Designing a nanobody against D-dopachrome decarboxylase

Greasy side chains, charged groups and exposed backbone lie side by side at this site on D-dopachrome decarboxylase from Dermanyssoidea. A binder has to cover the nonpolar surface while compensating any polar group that it deprives of water.

The target sequence is: MPLCVLRTNLRHSAFGEDFHRLFSKCVADALNKPHEKVTVVLENEANMSRGGSKESTVWLTIESVGVFSAEKNKQISQTLRAHLRNLILVPENRVVITLRDLPKDELV

The starting binder is a 115-residue nanobody (VHH): QVQLVESGGGLVQAGGSLRLSCAASGFTFSNYTIAWYRQAPGKEREWVAAINWSEGRTKYADSVKGRFTISRDNAKNTVYLQMNSLKPEDTAVYYCYVYALKFYWGQGTQVTVSA

Here is the predicted structure of the unmutated complex.
């Protein structure tokens, strides 16, 4: 069950009505997980910066069971950065992604 | 049906201006970012500009900053690309597109800038 928290300084208005559905599908496909098992929390209008700049920025955290490795993580992050650029117009170099592998017994 | 129709291309002398239009139908614009790409013969596709339709936030490629302006008209479901101070290197076919789990492209409009 992928658990996603997307933190950003973008305003609510940067996200269309379909963002949750579209982004959840992007995550499900990237992780090869069922779409109905993906949870997304959107924390917009955060007071945040990257490299000392308050330009548009995303910090995406994903926790999931059995999908992460050094090789897969590169492909997953490249794919998700491209989707975020296309969906909400954030430059890929301002998207920070953290991926955390969960033990199966800790996802209840 | 998602449809994107570009118009406004043509032949112009260097230093001149053109305004491209991308008329869109068949989807709810407030959910998407709409963008322009261009492709010159024998070259790779180059991203040009994009607008988040919902809030109107814009981004530009460095090669066009200060010369090109992307904008929208909600009443007409149309995105514009105002191109000023045109250079011969701006010669290309210009495409608008939208992404909604797959890319939807227009047919393209030719812009030719003569020296």
């Amino acid at each position: 069950m992928p658990l996603c928290v997307l933190r950003t300084n973008l305003r609510h208005s940067a996200f269309g009505e379909d963002f949750h559905r579209l982004f959840s599908k992007c995550v499900a496909d990237a992780l090869n997980k069922p779409h109905e098992k993906v949870t997304v929390v959107l924390e917009n209008e955060a007071n945040m910066s990257r490299g000392g700049s308050k330009e548009s920025t995303v910090w995406l955290t994903i926790e999931s069971v059995g999908v992460f490795s050094a090789e897969k993580n590169k492909q997953i992050s490249q794919t998700l950065r491209a989707h975020l650029r296309n969906l909400i117009l954030v430059p890929e170099n301002r998207v920070v992604i953290t991926l955390r592998d969960l033990p199966k017994d800790e996802l209840v | 049906q998602v449809q994107l129709v570009e118009s406004g291309g043509g032949l112009v002398q260097a230093g001149g201006s053109l305004r491209l239009s991308c008329a869109a139908s068949g989807f709810t614009f407030s959910n998407y970012t709409i963008a322009w790409y261009r492709q010159a013969p024998g070259k790779e596709r180059e991203w040009v500009a994009a607008i988040n339709w919902s809030e109107g936030r814009t981004k530009y490629a460095d090669s066009v900053k200060g010369r090109f302006t992307i904008s929208r008209d909600n009443a007409k479901n149309t995105v514009y690309l105002q191109m000023n101070s045109l250079k011969p290197e701006d010669t290309a076919v210009y495409y608008c597109y939208v992404y909604a789990l797959k890319f939807y492209w227009g047919q393209g409009t030719q812009v030719t800038v003569s020296a």

Every structure here, and every gain, loss or tie, is a computational estimate rather than a measurement. Residues are numbered sequentially along each chain, not by an antibody scheme. All mutations are in the binder, and each variant is compared with its parent, the best design so far, which is replaced only when a variant improves on it.

1. Is Asn52Gln + Arg57Tyr expected to leave binding intact? In CDR2, Asn52 hydrogen-bonds to the backbone of target Ala14, while Arg57 bonds to the backbone of target Ile88 and Leu89 and rests against Leu89. No, the pair is predicted to impair binding. No reliable bound arrangement emerges, so the new contacts are unknown. Tyrosine may be unable to replace arginine's backbone bonds.

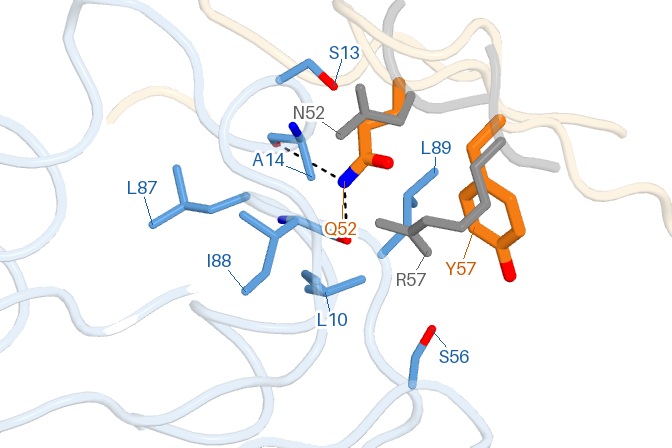
Asn52Gln + Arg57Tyr near target Ala14, Ile88 and Leu89, with old side chains gray, new ones orange and target residues blue. Each close-up shows one of several predicted models, with close polar atoms joined by dashes; the text goes by what most predictions agree on, which may be fewer bonds.

2. Does Asn31Tyr + Tyr32Ala + Leu101Val favour modelled binding or disfavour it? In CDR1, Asn31 hydrogen-bonds to target Asp18 and the Glu17–Asp18 backbone, and Tyr32 grazes target Asp18 and Leu22. In CDR3, Leu101 lies against target Lys25. The prediction is that it disfavours binding. The variant cannot be placed with confidence, though losing Asn31's polar bonds is a plausible cost.

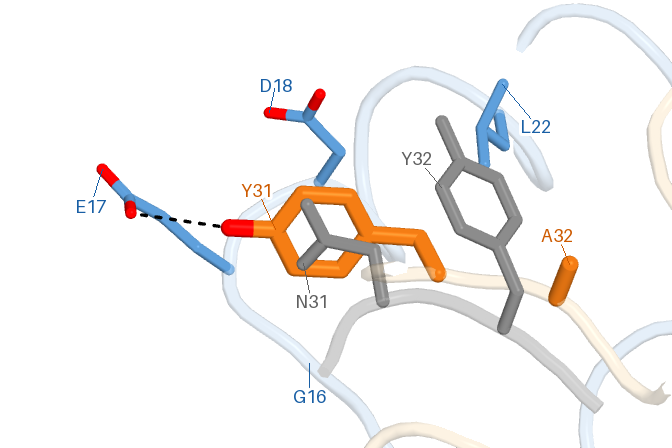
Asn31Tyr + Tyr32Ala near target Glu17, Asp18 and Leu22.

3. Does Asn52Asp + Tyr99Phe raise, lower or preserve computed binding? Asn52 bonds to the backbone of target Ala14, and Tyr99 in CDR3 sits against target Asn86 and Leu87. It lowers predicted binding, and the bound geometry is uncertain. Aspartate lacks asparagine's hydrogen-bond donor, which could matter if the partner is a backbone carbonyl.

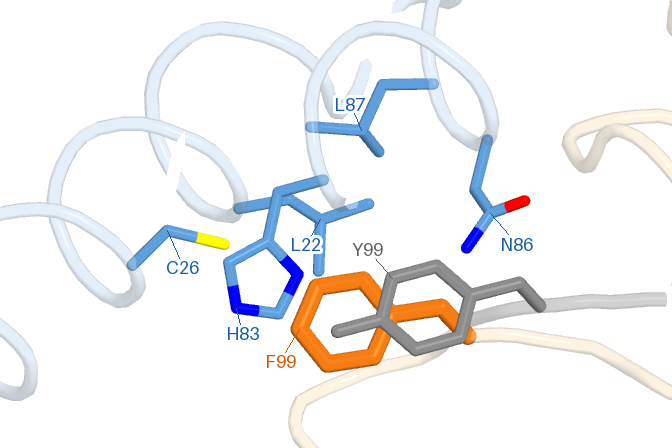
Tyr99Phe near target His83, Asn86 and Leu87.

4. Is the Asn31Ser + Thr33Gln variant predicted to bind more tightly than the parent? Asn31 engages target Glu17 and Asp18, while Thr33, also in CDR1, bonds to the backbone of target Leu87 and touches Leu89. No, binding is modelled as weaker, with no dependable structure to inspect. Serine may be too short for the old bonds, or glutamine too long for its space.

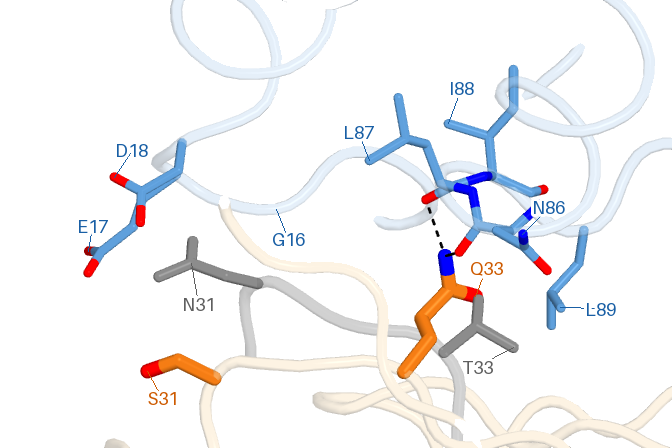
Asn31Ser + Thr33Gln near target Glu17, Asp18, Leu87 and Leu89.

5. Does Thr33Val + Asn52His + Tyr99Leu make the modelled association less stable? Thr33 and Asn52 bond to the target backbone at Leu87 and Ala14 respectively, and Tyr99 contacts target Asn86 and Leu87. No, the computed association becomes far more stable, and this variant becomes the parent. Val33 gives up the hydrogen bond but lies along target Asn86 through Leu89. His52 keeps the Ala14 bond and adds packing against target Ala14, Ile88 and Leu89, while Leu99 meets target His83 and Leu87. Elsewhere, framework Trp47 reaches target Arg85 and binder Trp53 reaches target Ala14 and Phe15, although binder Ser54 loses its bond to target Ser13. Broader nonpolar packing probably explains the gain, but no single mutation can be credited.

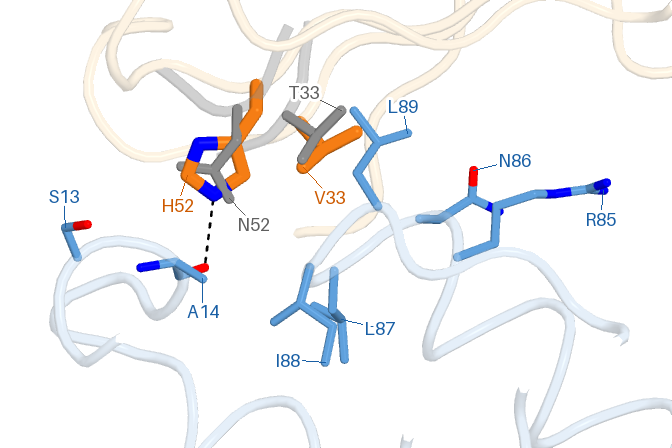
Thr33Val + Asn52His near target Ala14 and Asn86 through Leu89.

6. Compared with the parent, has Ile51Leu + Ser54Val improved computed binding? Both positions are in CDR2, where Ile51 only brushes target Leu89 and Ser54 only brushes target Ser13. Yes, predicted binding has improved, and both mutations are kept. The new side chains remain just as peripheral. Binder Glu55 gains a hydrogen bond to target Ser13 and packing against Ser13 and Ala14, while binder Trp53 loses its contacts and His52 lets go of target Leu89. The benefit may come indirectly, from a resettled loop.

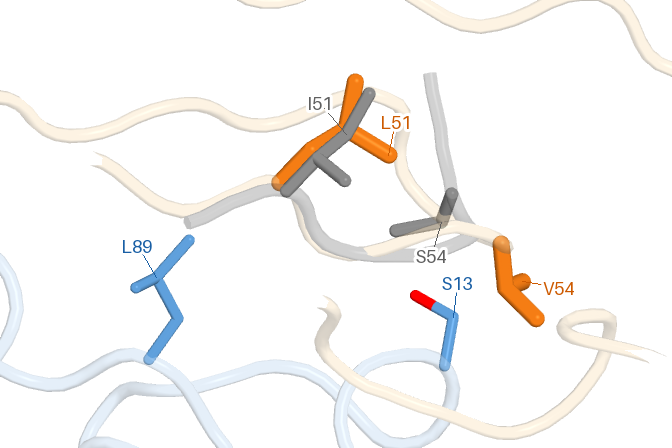
Ile51Leu + Ser54Val near target Ser13 and Leu89.

7. Is Trp53Ile + Phe103Ser expected to leave binding intact? Neither Trp53 in CDR2 nor Phe103 in CDR3 has a lasting target contact in the parent. Yes, and it is predicted to improve binding, so both are carried forward. The replacements make no lasting contact either. However, binder Asn31 now bonds to the backbone of target Asn86 and touches Leu87, and binder Tyr32 gains target Phe15. An indirect effect on the loops is possible, but contacts at the mutated positions do not explain the result.

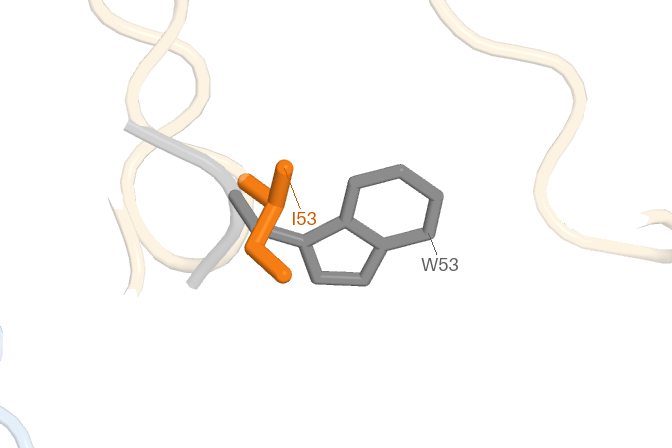
Trp53Ile, with no target residue near enough to be drawn.

8. Does Tyr97Lys + Leu99Asn + Ala100Val favour modelled binding or disfavour it? Within CDR3, Tyr97 leans on target Asn86, Leu99 covers target His83, Asn86 and Leu87, and Ala100 skims target Leu22. It strongly disfavours binding in the prediction. Lys97 scarcely reaches Asn86, Asn99 retains only Asn86, and Val100 stays marginal. Framework Tyr37 loses its hydrogen bond to Asn86, and binder Trp47 and Leu101 lose target Arg85 and Arg21 respectively. The more polar side chains probably loosen the fit against this helix.

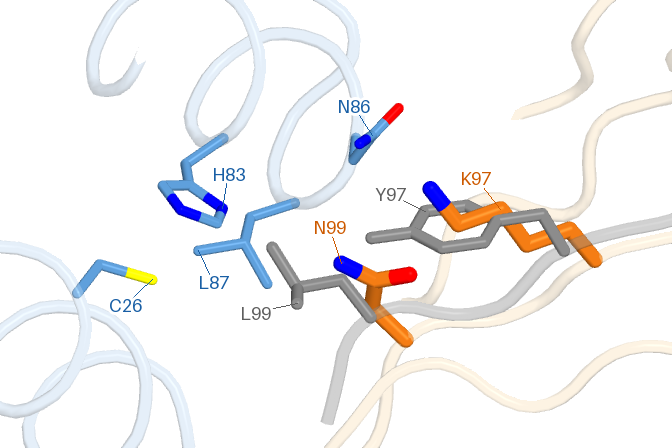
Tyr97Lys + Leu99Asn near target His83, Asn86 and Leu87.

9. Does Ser30Phe + Val54Trp + Leu101Arg raise, lower or preserve predicted binding? Ser30 in CDR1 touches target Asp18, and Val54 grazes target Ser13. Leu101 lies against target Arg21 and Leu22, with its backbone bonded to Lys25. It lowers computed binding. Trp54 gains packing against Ser13, but Phe30 has no steady partner and Arg101 hardly meets the target. Binder Asn31 shifts from target Asn86 and Leu87 to Phe15 and Gly16. A positive charge beside target Arg21 and Lys25 may contribute to the loss.

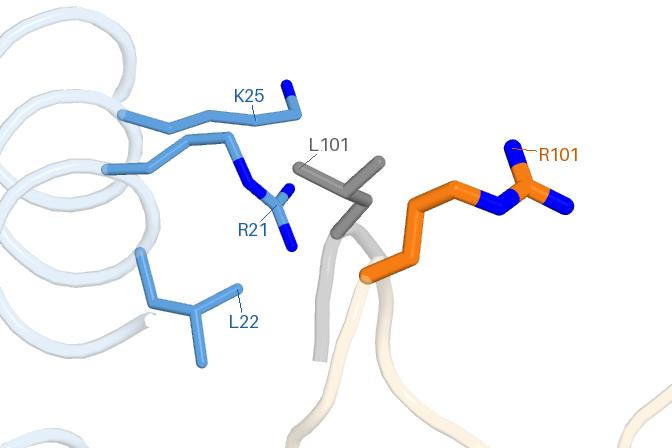
Leu101Arg near target Arg21, Leu22 and Lys25.

10. Is the Tyr32Trp + His52Met variant predicted to bind more tightly than the parent? Tyr32 rests on target Phe15 and Gly16, while His52 touches target Ala14 and bonds to its backbone. No, binding is expected to be far weaker, and no trustworthy placement is found. Methionine cannot reproduce histidine's hydrogen bonding, and tryptophan may be too bulky; either could be responsible.

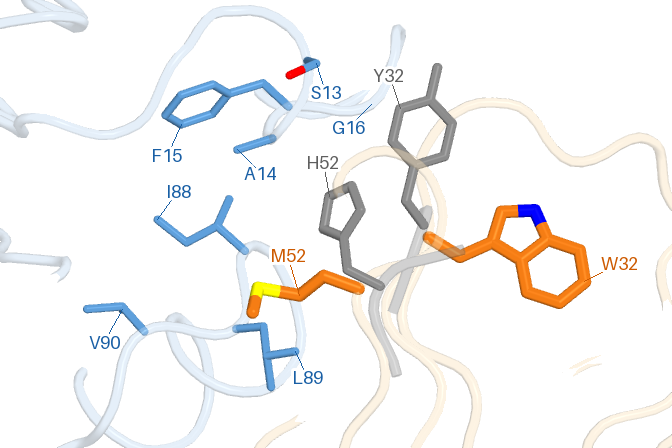
Tyr32Trp + His52Met laid onto the parent's pose, near target Ala14, Phe15 and Gly16.

11. Does Asn31Leu + Val33Leu make the computed association less stable? Asn31 bonds to the backbone of target Asn86 and touches Leu87, while Val33 fits against target Asn86 through Leu89. Yes, the modelled association becomes far less stable, and its contacts cannot be assigned. Leu31 has no side-chain group for hydrogen bonding, and Leu33 may overfill a space that suits valine.

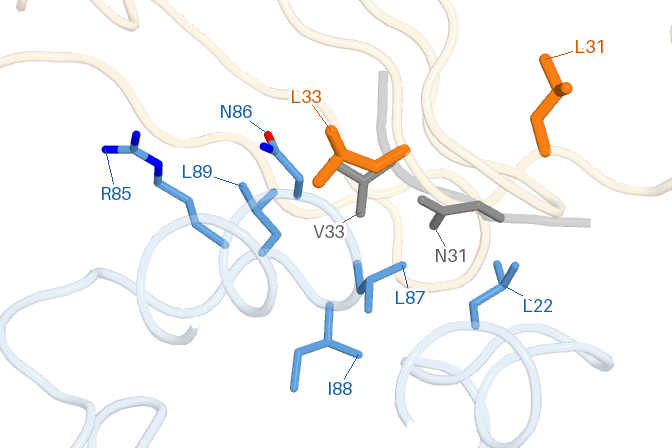
Asn31Leu + Val33Leu laid onto the parent's pose, near target Asn86 through Leu89.

12. Compared with the parent, has Leu51Tyr + Leu101Phe improved computed binding? Leu51 just reaches target Leu89, and Leu101 engages target Arg21, Leu22 and Lys25. No, predicted binding is on a par, so the parent stays. Tyr51 remains peripheral and Phe101 only skims those three residues, while binder Ser30 gains a backbone-to-backbone hydrogen bond with target Asp18. That bond may offset the looser contact, or Leu101's close fit may be dispensable.

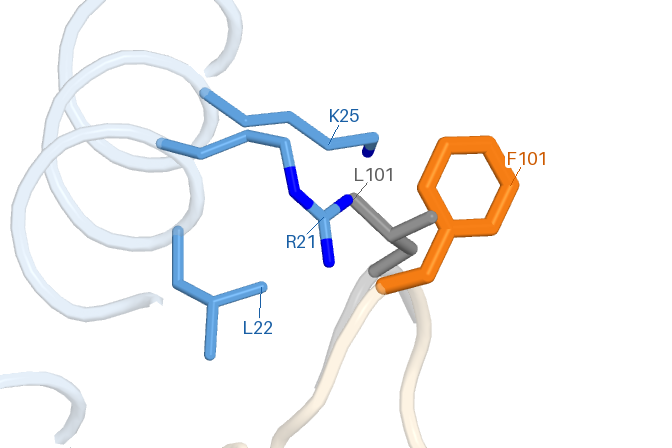
Leu101Phe near target Arg21, Leu22 and Lys25.

13. Is Leu51Ser + Leu101Tyr expected to leave binding intact? Again, Leu51 sits at the edge of target Leu89, and Leu101 meets target Arg21, Leu22 and Lys25. No, it is predicted to impair binding severely. Ser51 has no lasting contact, and Tyr101 touches only Lys25. Binder Asn31 loses target Asn86 and Leu87, while binder Tyr32 trades target Phe15 for Asp18 and Leu22. Given the previous tie, a small polar residue at 51 may undermine loop support, or the added hydroxyl at 101 may fit poorly.

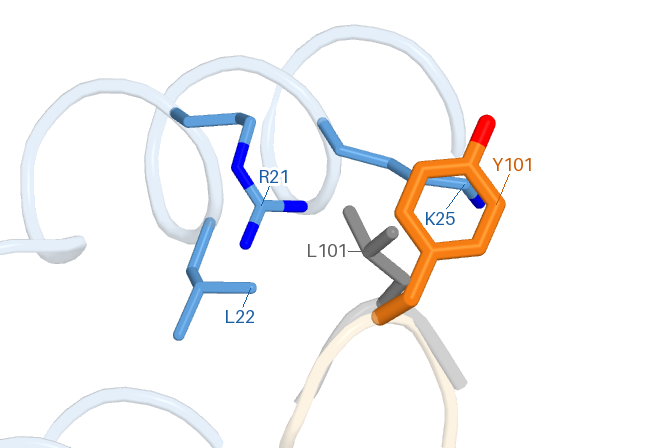
Leu101Tyr near target Arg21, Leu22 and Lys25.

14. Does Tyr32Phe + His52Gln + Ser103Phe favour modelled binding or disfavour it? Tyr32 contacts target Phe15 and Gly16, His52 holds target Ala14, and Ser103 has no regular target partner. It heavily disfavours computed binding, leaving the bound arrangement unresolved. Glutamine may not match histidine's ring packing, but the lost hydroxyl at 32 and the return of Phe103 could also matter.

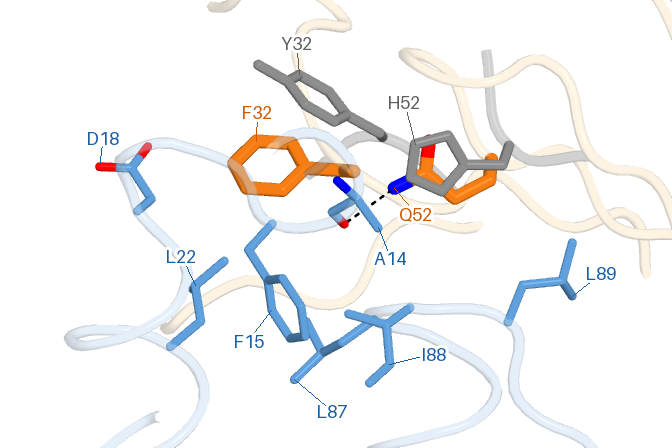
Tyr32Phe + His52Gln near target Ala14, Phe15 and Asp18.

15. Does Ala50Ser + Tyr97Gln raise, lower or preserve computed binding? Ala50 in CDR2 brushes target Leu89, and Tyr97 lies against target Asn86. It greatly lowers predicted binding, and no convincing complex results. Both variants that replace Tyr97 fare badly, which suggests its ring is useful, though neither isolates that mutation.

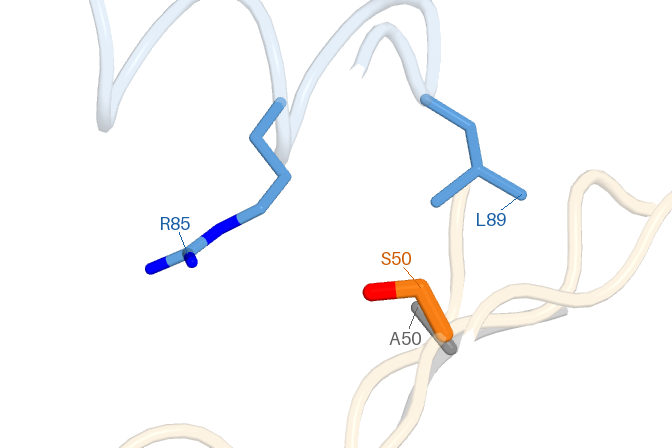
Ala50Ser laid onto the parent's pose, near target Arg85 and Leu89.

16. Is the Ser30Asn + Tyr32Ile + Ala50Pro variant predicted to bind more tightly than the parent? Ser30 touches target Asp18, Tyr32 covers target Phe15 and Gly16, and Ala50 grazes target Leu89. No, modelled binding is far weaker, and the new contacts are unknown. Isoleucine may lack the flat surface that tyrosine offers, and proline may distort the strand leading into the CDR2 loop.

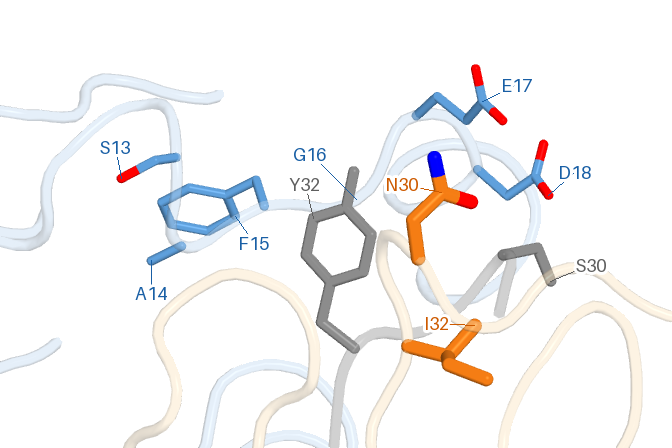
Ser30Asn + Tyr32Ile near target Phe15, Gly16 and Asp18.

The best design is variant 7, carrying Thr33Val + Ile51Leu + Asn52His + Trp53Ile + Ser54Val + Tyr99Leu + Phe103Ser. It is predicted to bind far better than the starting design, with a confidently modelled interface.

Its sequence is: QVQLVESGGGLVQAGGSLRLSCAASGFTFSNYVIAWYRQAPGKEREWVAALHIVEGRTKYADSVKGRFTISRDNAKNTVYLQMNSLKPEDTAVYYCYVLALKSYWGQGTQVTVSA

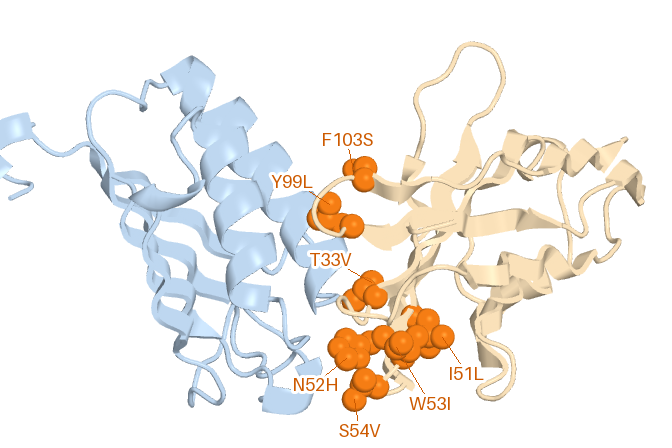
The whole final complex, with the target pale blue, the binder pale orange and side chains that differ from the start as orange spheres.

What does this target want from a binder? The predictions favour closely fitted nonpolar side chains against the target helix and loop running from His83 to Leu89: a compact valine at binder position 33 and leucine at 99. Around them, binder Asn31 and Tyr37 hydrogen-bond to target Asn86, and the rings of binder Tyr97 and Trp47 cover target Asn86 and Arg85 respectively. Binder Arg57 bonds to the target's Ile88–Leu89 backbone, and binder Lys59 lies on target Leu89 and Pro91.

Across the site, the favoured binder has His52 and Glu55 combining hydrogen bonds with packing at target Ser13–Ala14, an aromatic Tyr32 over target Phe15 and Gly16, and a small Ser30 beside target Asp18. Binder position 101 appears to suit leucine, or perhaps phenylalanine. Peripheral mutations at 51, 53, 54 and 103 also accompany predicted gains, probably indirectly.

The predictions argue against longer side chains at 33, polar ones at 99 or 101, and replacing Asn31, Tyr32, His52, Arg57 or Tyr97. Because every variant combines mutations, each of these position-by-position preferences remains an inference.